Client: The target is pyridoxamine 5'-phosphate oxidase, with this sequence: MGKIFDSIDDKLKAWIEQQPMWFVATAPLDAAGHVNISPRGHDSFSVLDAHRVGWVDYTGSGVETIAHLRENGRVCLMFNSFDSRPRIVRLHGQGTVSLPGEPAFEEVTALHPKHPSTRAVITVKVTRISDSCGWGVPIMQMSGERDLLRLQAEKKGPEGMAEYRTERNAQSIDGLPGFPSLG

The starting minibinder is: NRSGRNYTRAEQDLNLRILIERTRELLGGARDLAEARALVQDLADASDDGMEAAAARITPGMSPEVQEFARDAVEGVNRRELRREIRKMLQ

This is the structural model for those sequences.
């Protein structure tokens, strides 16, 4: 039914990068902590090489992905098609959070439009690649991109966005350290 | 009017784009289009004193942060321009 891949070849890369959204799953080490799944979209994701992917992480009210990656690095990315050719692709690996000025941050942000809500870059060293049929996913048609994330960040400005992250992104819902002060 | 702040032309334009984008999302994604159109019509027809309340109603069920964002945009928008653009969207 499904297939395991040794690497992300050009065909798989093209398929992955065509999807308008994907999902990021992480979890804390503590068994009492909460598993997280986050939908992602926009022009933010890149396959960097056969075993590396990365995306621009935009500011939001939650910070669980960053907190979990800093604690233990475990991550699953799920991509699925919504057209007449059903497919689910999962990438498992170890994720790293990078901040402005760090090499991976500069590498990934250079591949995507500047975005005023950018918080970090996340890269994943991919250790397992699989697909499955995706027959349970409905057929859907994308009608457009949302733009209020960008407009909100423009209105707050760089200082307002930094204040927002300090206020909202310090800890995960489980109290794990989140987005750090650079200071 | 409420805060006493002066807004630049650029700020007014940004606030207009914010309200237009939210209106577009509401009209394009509504499960009940007649209800969505009524809320947008109320915004277009609101007096200056009632416009912030009308803007809050185009964010029903959304987080307090999103509702505050819409209200703040009304404070800094050129309201004549907003009414004109929203009425075009209802046609």
């Amino acid at each position: 039914m499904g297939k395991i891949f040794d690497s992300i070849d050009d065909k798989l890369k093209a398929w992955i990068e065509q999807q308008p959204m994907w999902f990021v799953a992480t979890a804390p080490l503590d068994a009492a902590g909460h598993v997280n799944i986050s939908p992602r979209g926009h022009d933010s994701f890149s396959v960097l090489d056969a075993h590396r992917v990365g995306w621009v992480d935009y500011t939001g009210s939650g910070v669980e992905t960053i907190a979990h990656l800093r604690e233990n690095g475990r991550v699953c990315l799920m991509f699925n098609s919504f057209d007449s050719r059903p497919r689910i692709v999962r990438l498992h690996g170890q994720g790293t959070v990078s901040l402005p000025g760090e090499p991976a941050f500069e590498e990934v942000t250079a591949l995507h439009p500047k975005h005023p809500s950018t918080r970090a870059v996340i890269t994943v060293k991919v250790t397992r690649i699989s697909d499955s049929c995706g027959w349970g996913v409905p057929i859907m048609q994308m009608s457009g991109e949302r733009d209020l994330l960008r407009l909100q960040a423009e209105k707050k400005g760089p200082e307002g966005m930094a204040e927002y992250r300090t206020e909202r992104n310090a800890q995960s819902i489980d109290g794990l350290p989140g987005f750090p002060s650079l200071g | 009017n409420r805060s006493g702040r002066n807004y630049t032309r650029a700020e007014q334009d940004l606030n207009l784009r914010i309200l237009i984008e939210r209106t577009r999302e509401l009209l394009g994604g509504a499960r009940d289009l007649a209800e969505a159109r009524a809320l947008v019509q109320d915004l277009a027809d609101a007096s200056d004193d009632g416009m912030e309340a009308a803007a809050a109603r185009i964010t029903p069920g959304m987080s307090p942060e999103v509702q505050e964002f819409a209200r703040d945009a009304v404070e800094g928008v050129n309201r004549r321009e907003l009414r004109r653009e929203i009425r075009k969207m209802l046609q």

Consultant: Every structure and outcome here is computed, with nothing measured in a lab.

Client: What does E65V do to the binder?

Consultant: It underperforms the starting design in silico. E65, on helix 4, lies against the target's Y164, hydrogen-bonds to it and forms a salt bridge with target R168. Valine can make neither polar bond, which probably explains the loss, though the variant cannot be placed reliably on the target. The starting design remains the incumbent.

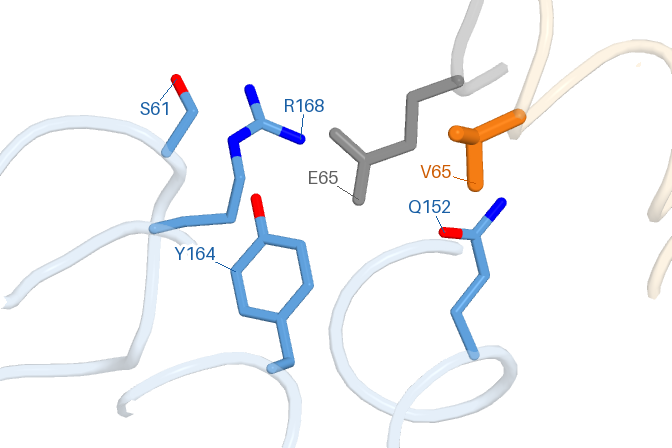
E65V, with the old side chain in gray, the new one in orange, and target residues including Q152, Y164 and R168 in blue. In every panel, a dashed line is a polar contact in that particular model; a bond that most other predictions lack is treated as absent in the text.

Client: What about F69N, on the same helix?

Consultant: Predicted affinity is about the same, so the incumbent stays. Asparagine rests against the target's Q152 as phenylalanine does, suggesting that this contact needs no aromatic ring.

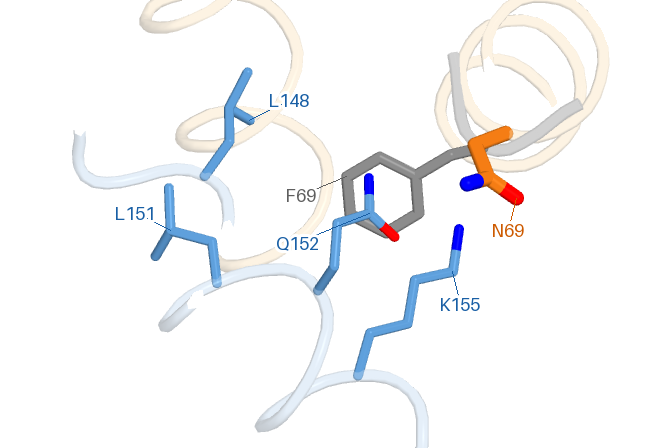
F69N beside target residues L148, L151, Q152 and K155.

Client: And E21H, on helix 1?

Consultant: That change is predicted to diminish binding. E21 hydrogen-bonds to the backbone of target D147 and nestles against D147, L148 and L151. The variant has no dependable bound structure, so I can only infer that histidine's ring is a poor substitute for the flexible glutamate. E21 stays.

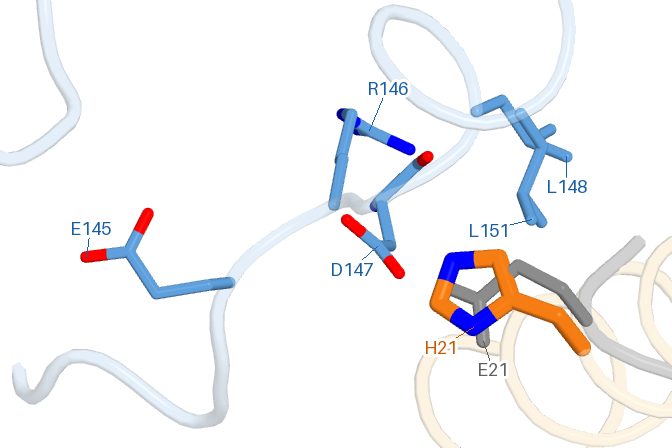
E21H with target residues E145, R146, D147, L148 and L151.

Client: How do R17K and T23L fare together?

Consultant: The modelled interaction gets weaker, and neither is kept. On helix 1, R17 touches the target's L151 and forms a salt bridge with its E154, despite the positive target R150 nearby. Binder T23 makes no lasting contact. Lysine may bridge less well, but the variant's placement is uncertain and either change could be responsible.

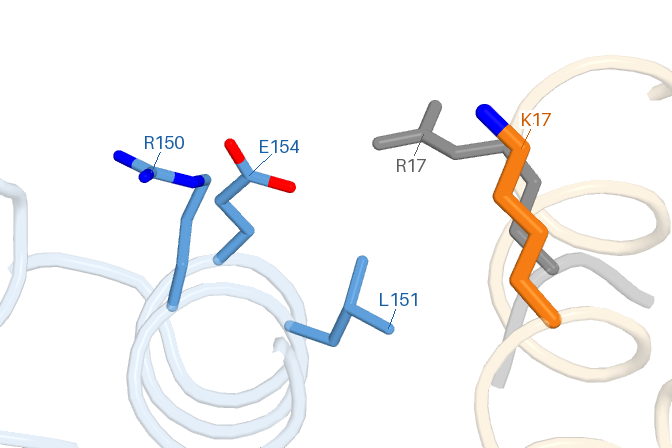
R17K with target residues R150, L151 and E154.

Client: What happens with L14Q?

Consultant: Predicted affinity is lower, so leucine stays. L14, on helix 1, leans on the target's E154 and K155, charged residues whose hydrocarbon stems can still offer a greasy surface. Polar glutamine plausibly suits that surface less, although its own contacts cannot be assigned with confidence.

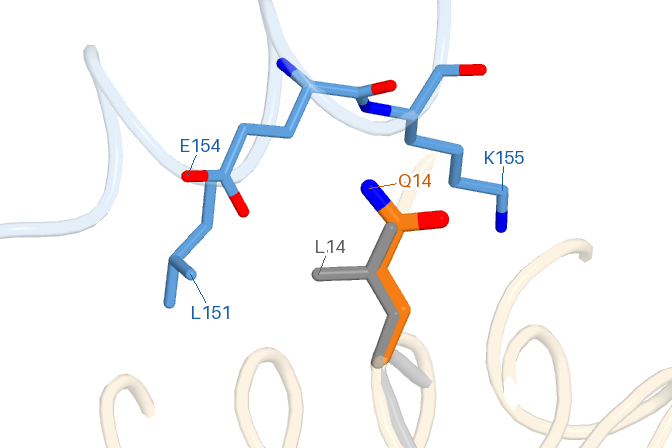
L14Q laid onto the earlier design's pose, with target residues L151, E154 and K155.

Client: How does F69H compare?

Consultant: It is computed to be about neutral and is not adopted. Histidine keeps phenylalanine's contact with target Q152, so that contact again seems to tolerate a polar side chain.

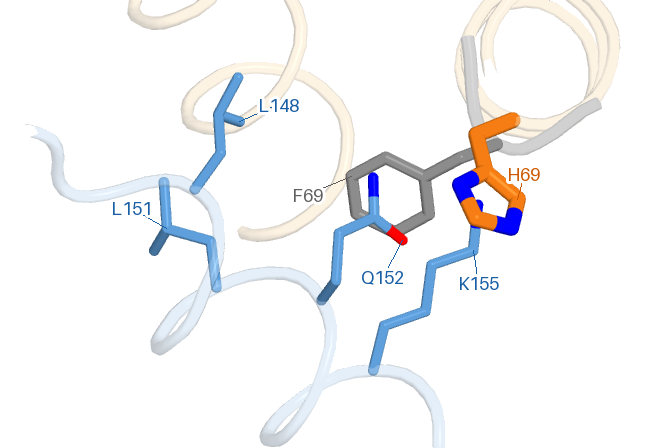
F69H near target residues L148, L151, Q152 and K155.

Client: And F69L?

Consultant: This variant outperforms the incumbent in silico and replaces it. Leucine touches the target's K155 as well as Q152, a reach that phenylalanine, asparagine and histidine do not show. Its branched, nonpolar shape seems to fit better, even though binder E21 now sits near the like charge of target D147.

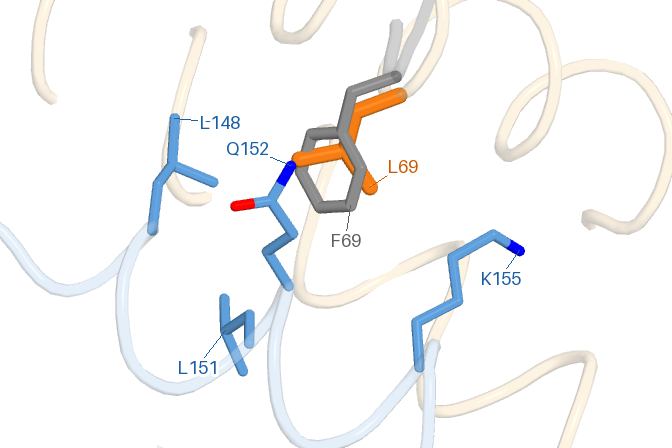
F69L alongside target residues L148, L151, Q152 and K155.

Client: What does R22I do on that background?

Consultant: It is predicted to boost binding greatly, and it joins the incumbent. Both side chains at this helix 1 position meet the target's L148, but isoleucine offers that leucine a nonpolar partner with no charge to keep hydrated, a likely reason for the gain. Elsewhere, binder V66 now reaches L148 and binder E25 settles against target R146, while binder E65 stops packing against target Y164.

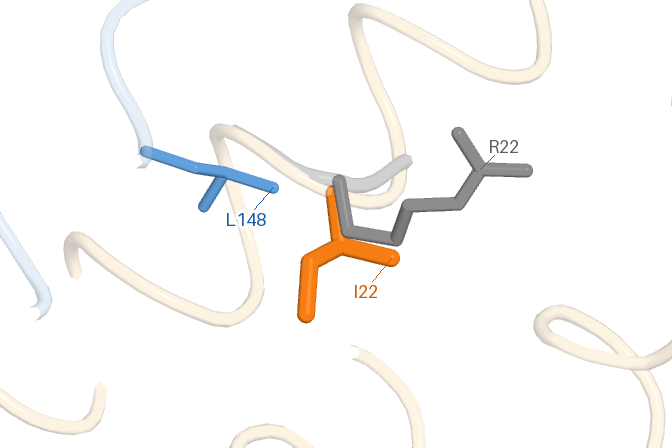
R22I with target residue L148.

Client: What about E25Q with I58V?

Consultant: The pair is computed to be unfavorable and is dropped. E25, on helix 1, lies against the target's R146 and L148 and forms a salt bridge with R146. Glutamine keeps the packing but trades the bridge for a hydrogen bond. Binder position 58, on helix 3, has no steady contact either way, so the lost charge is the likelier cause, though it is not isolated.

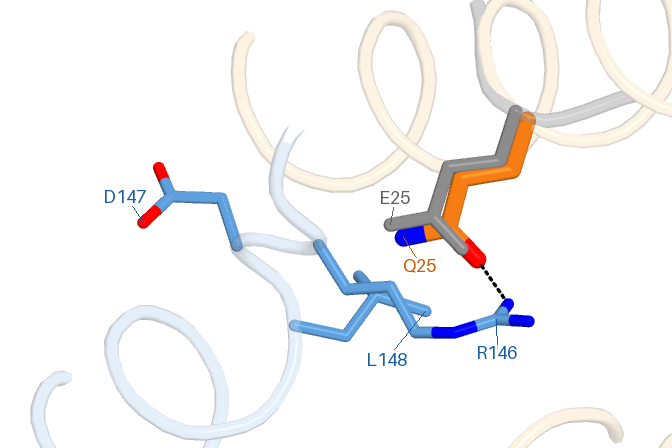
E25Q with target residues R146, D147 and L148.

Client: And G4R with L26Y?

Consultant: Predicted binding hardly moves, and the incumbent stands. Neither binder position, 4 in a loop or 26 on helix 1, engages the target consistently before or after. Binder E65 regains its packing against target Y164, while binder V66 loses target L148.

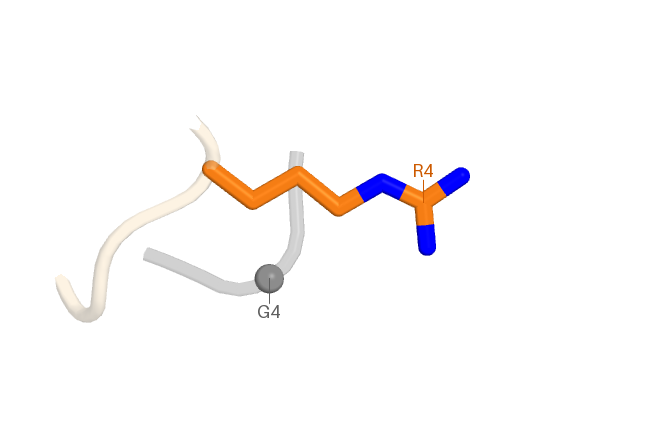
G4R, with no target residue close enough to be drawn.

Client: What is the effect of N6R?

Consultant: The variant is roughly level with the incumbent in silico and is not kept. Neither side chain at this loop position holds a target contact. Binder R17 is no longer close to target R150, with no evident benefit.

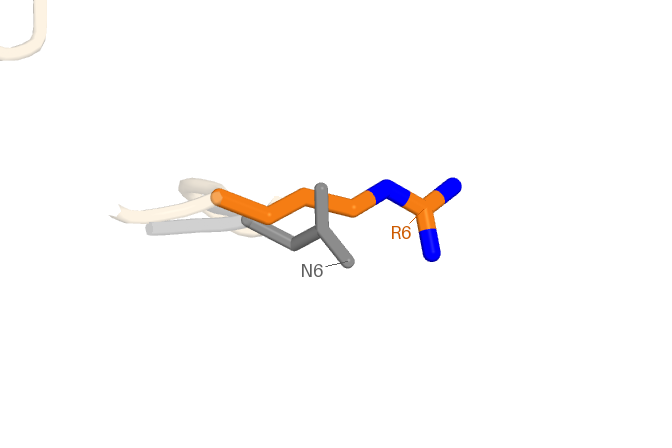
N6R, with no target residue near enough to show.

Client: How about E21Y?

Consultant: Predicted affinity is far lower, so E21 stays. Tyrosine preserves the hydrogen bond to the target's D147 backbone and the contacts with D147, L148 and L151, and even adds target R146. Its own contacts therefore do not explain the drop. However, binder R17 loses target L151 and binder I22 loses L148. A ring here may disturb its neighbors, which would also fit the histidine result.

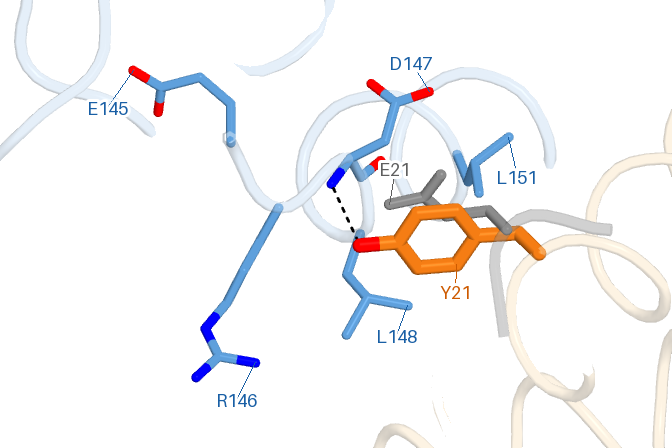
E21Y among target residues E145, R146, D147, L148 and L151.

Client: What does E25D do?

Consultant: It weakens the modelled interaction and is set aside. Aspartate keeps the charge but is one carbon shorter. It loses the salt bridge and packing with target R146 and only grazes target L148, which binder V66 also releases. Side-chain length appears to matter here.

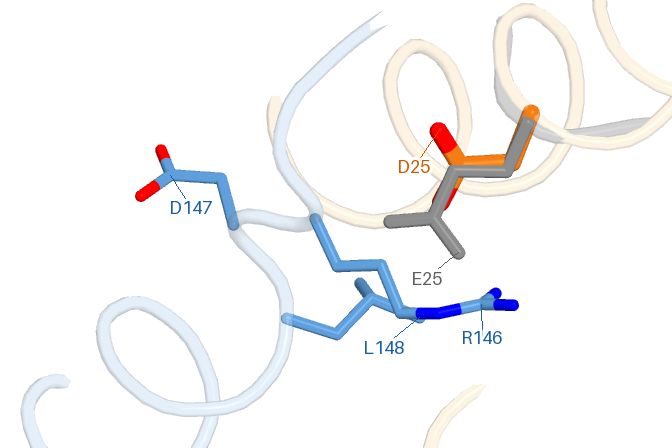
E25D with target residues R146, D147 and L148.

Client: And I18E?

Consultant: It underperforms by a wide margin in silico, so isoleucine stays. I18, on helix 1, sits against the target's L151 and K155. Glutamate instead hydrogen-bonds to target Q152 and forms a salt bridge with K155, while binder V66 loses target L148 and binder L69 loses K155. The new polar bonds probably cannot repay the lost packing and the cost of stripping water from a charge.

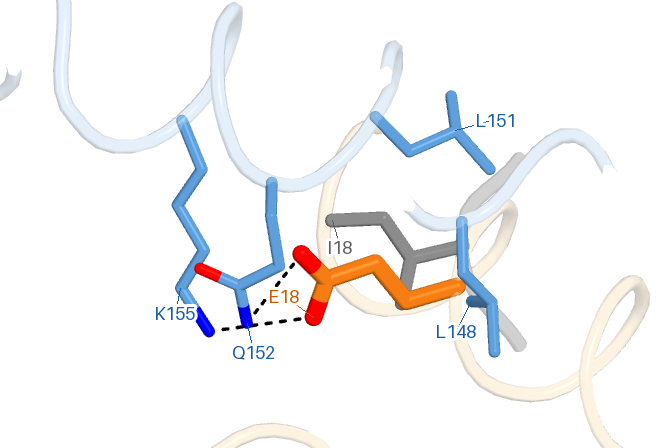
I18E with target residues L148, L151, Q152 and K155.

Client: How do G28L and V66W fare together?

Consultant: They are computed to be favorable, and both enter the incumbent. L28, on helix 1, reaches the target's S143, where glycine has no steady contact. W66, on helix 4, meets target L148 as valine does, but with a larger side chain. Added nonpolar contact may outweigh binder R17 slipping off target L151, though neither change can be credited alone.

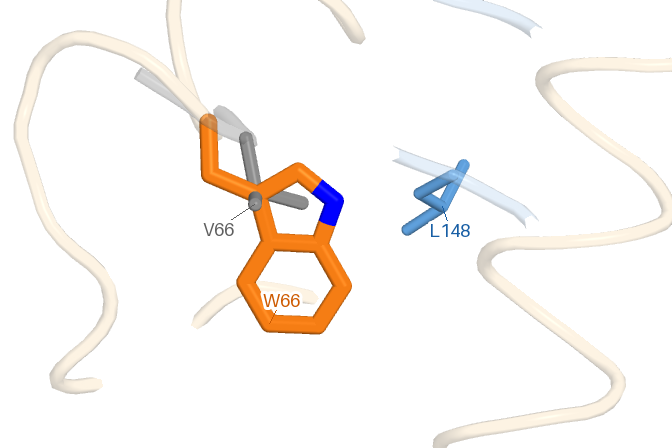
V66W with target residue L148.

Client: What about L69Q with D72N?

Consultant: Together they are predicted to diminish binding, so the incumbent holds. Q69 still touches the target's Q152 and adds a hydrogen bond to it, but gives up leucine's contact with target K155, and binder E65 loses its own bond to Q152. N72, also on helix 4, hydrogen-bonds to K155, which aspartate only brushes. Trading packing for hydrogen bonds may be the problem, but the two changes cannot be separated.

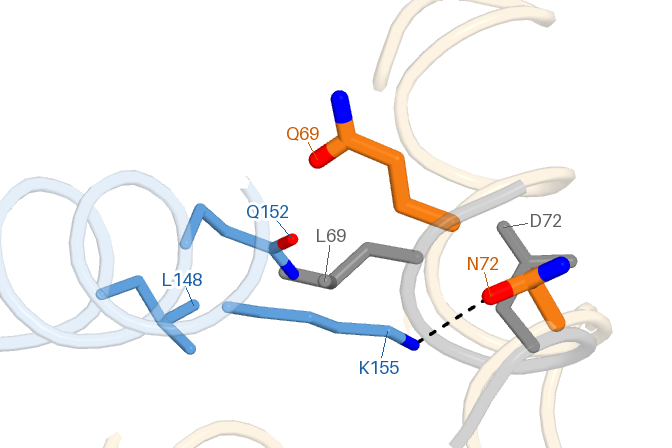
L69Q and D72N with target residues L148, Q152 and K155.

Client: And E25D, now that L28 and W66 are present?

Consultant: Predicted affinity is again lower, and glutamate stays. This time aspartate retains the salt bridge and packing with target R146, but lacks glutamate's contact with target L148 and its hydrogen bond to the target's D147 backbone. Binder L28 also loses target S143, though binder R17 regains target L151. The salt bridge alone seems insufficient without glutamate's reach.

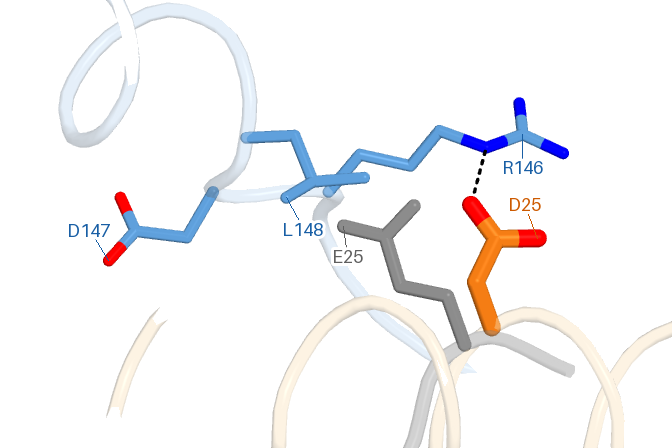
E25D beside target residues R146, D147 and L148.

Client: Which design is best overall?

Consultant: The one carrying R22I, G28L, V66W and F69L. Its predicted affinity is far higher than the starting design's, and its interface is modelled with confidence. Its sequence is: NRSGRNYTRAEQDLNLRILIEITRELLLGARDLAEARALVQDLADASDDGMEAAAARITPGMSPEWQELARDAVEGVNRRELRREIRKMLQ

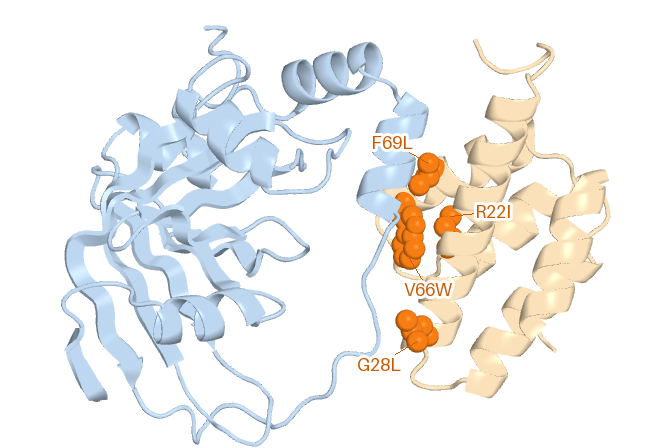
The whole final complex, with the target in pale blue, the binder in pale orange and the side chains that differ from the start as orange spheres.

Client: So what does this target want from a binder?

Consultant: The predictions favor nonpolar side chains on binder helices 1 and 4, covering the target helix from L148 to K155. The binder's I22 and W66 meet L148, I18 meets L151 and K155, L14 meets E154 and K155, and L69 spans Q152 and K155. Binder L28 extends the contact to S143 in the adjoining target loop, though its benefit is seen only together with W66.

Around that patch, they favor glutamates on the binder: E21 for the target's D147 backbone, E25 for its R146 and that same backbone, and E65 for its Q152, Y164 and R168. Binder R17 pairs with target E154. Binder N15 and R24 hydrogen-bond to the target's K155 and E145 backbone respectively, but no variant tests them.

They disfavor a charge at binder position 18, arginine at 22, glutamine at 14, rings at 21, a shorter acid at 25 and valine at 65. Arginines at binder loop positions 4 and 6 bring no computed gain, and new polar bonds do not appear to pay when they displace nonpolar packing.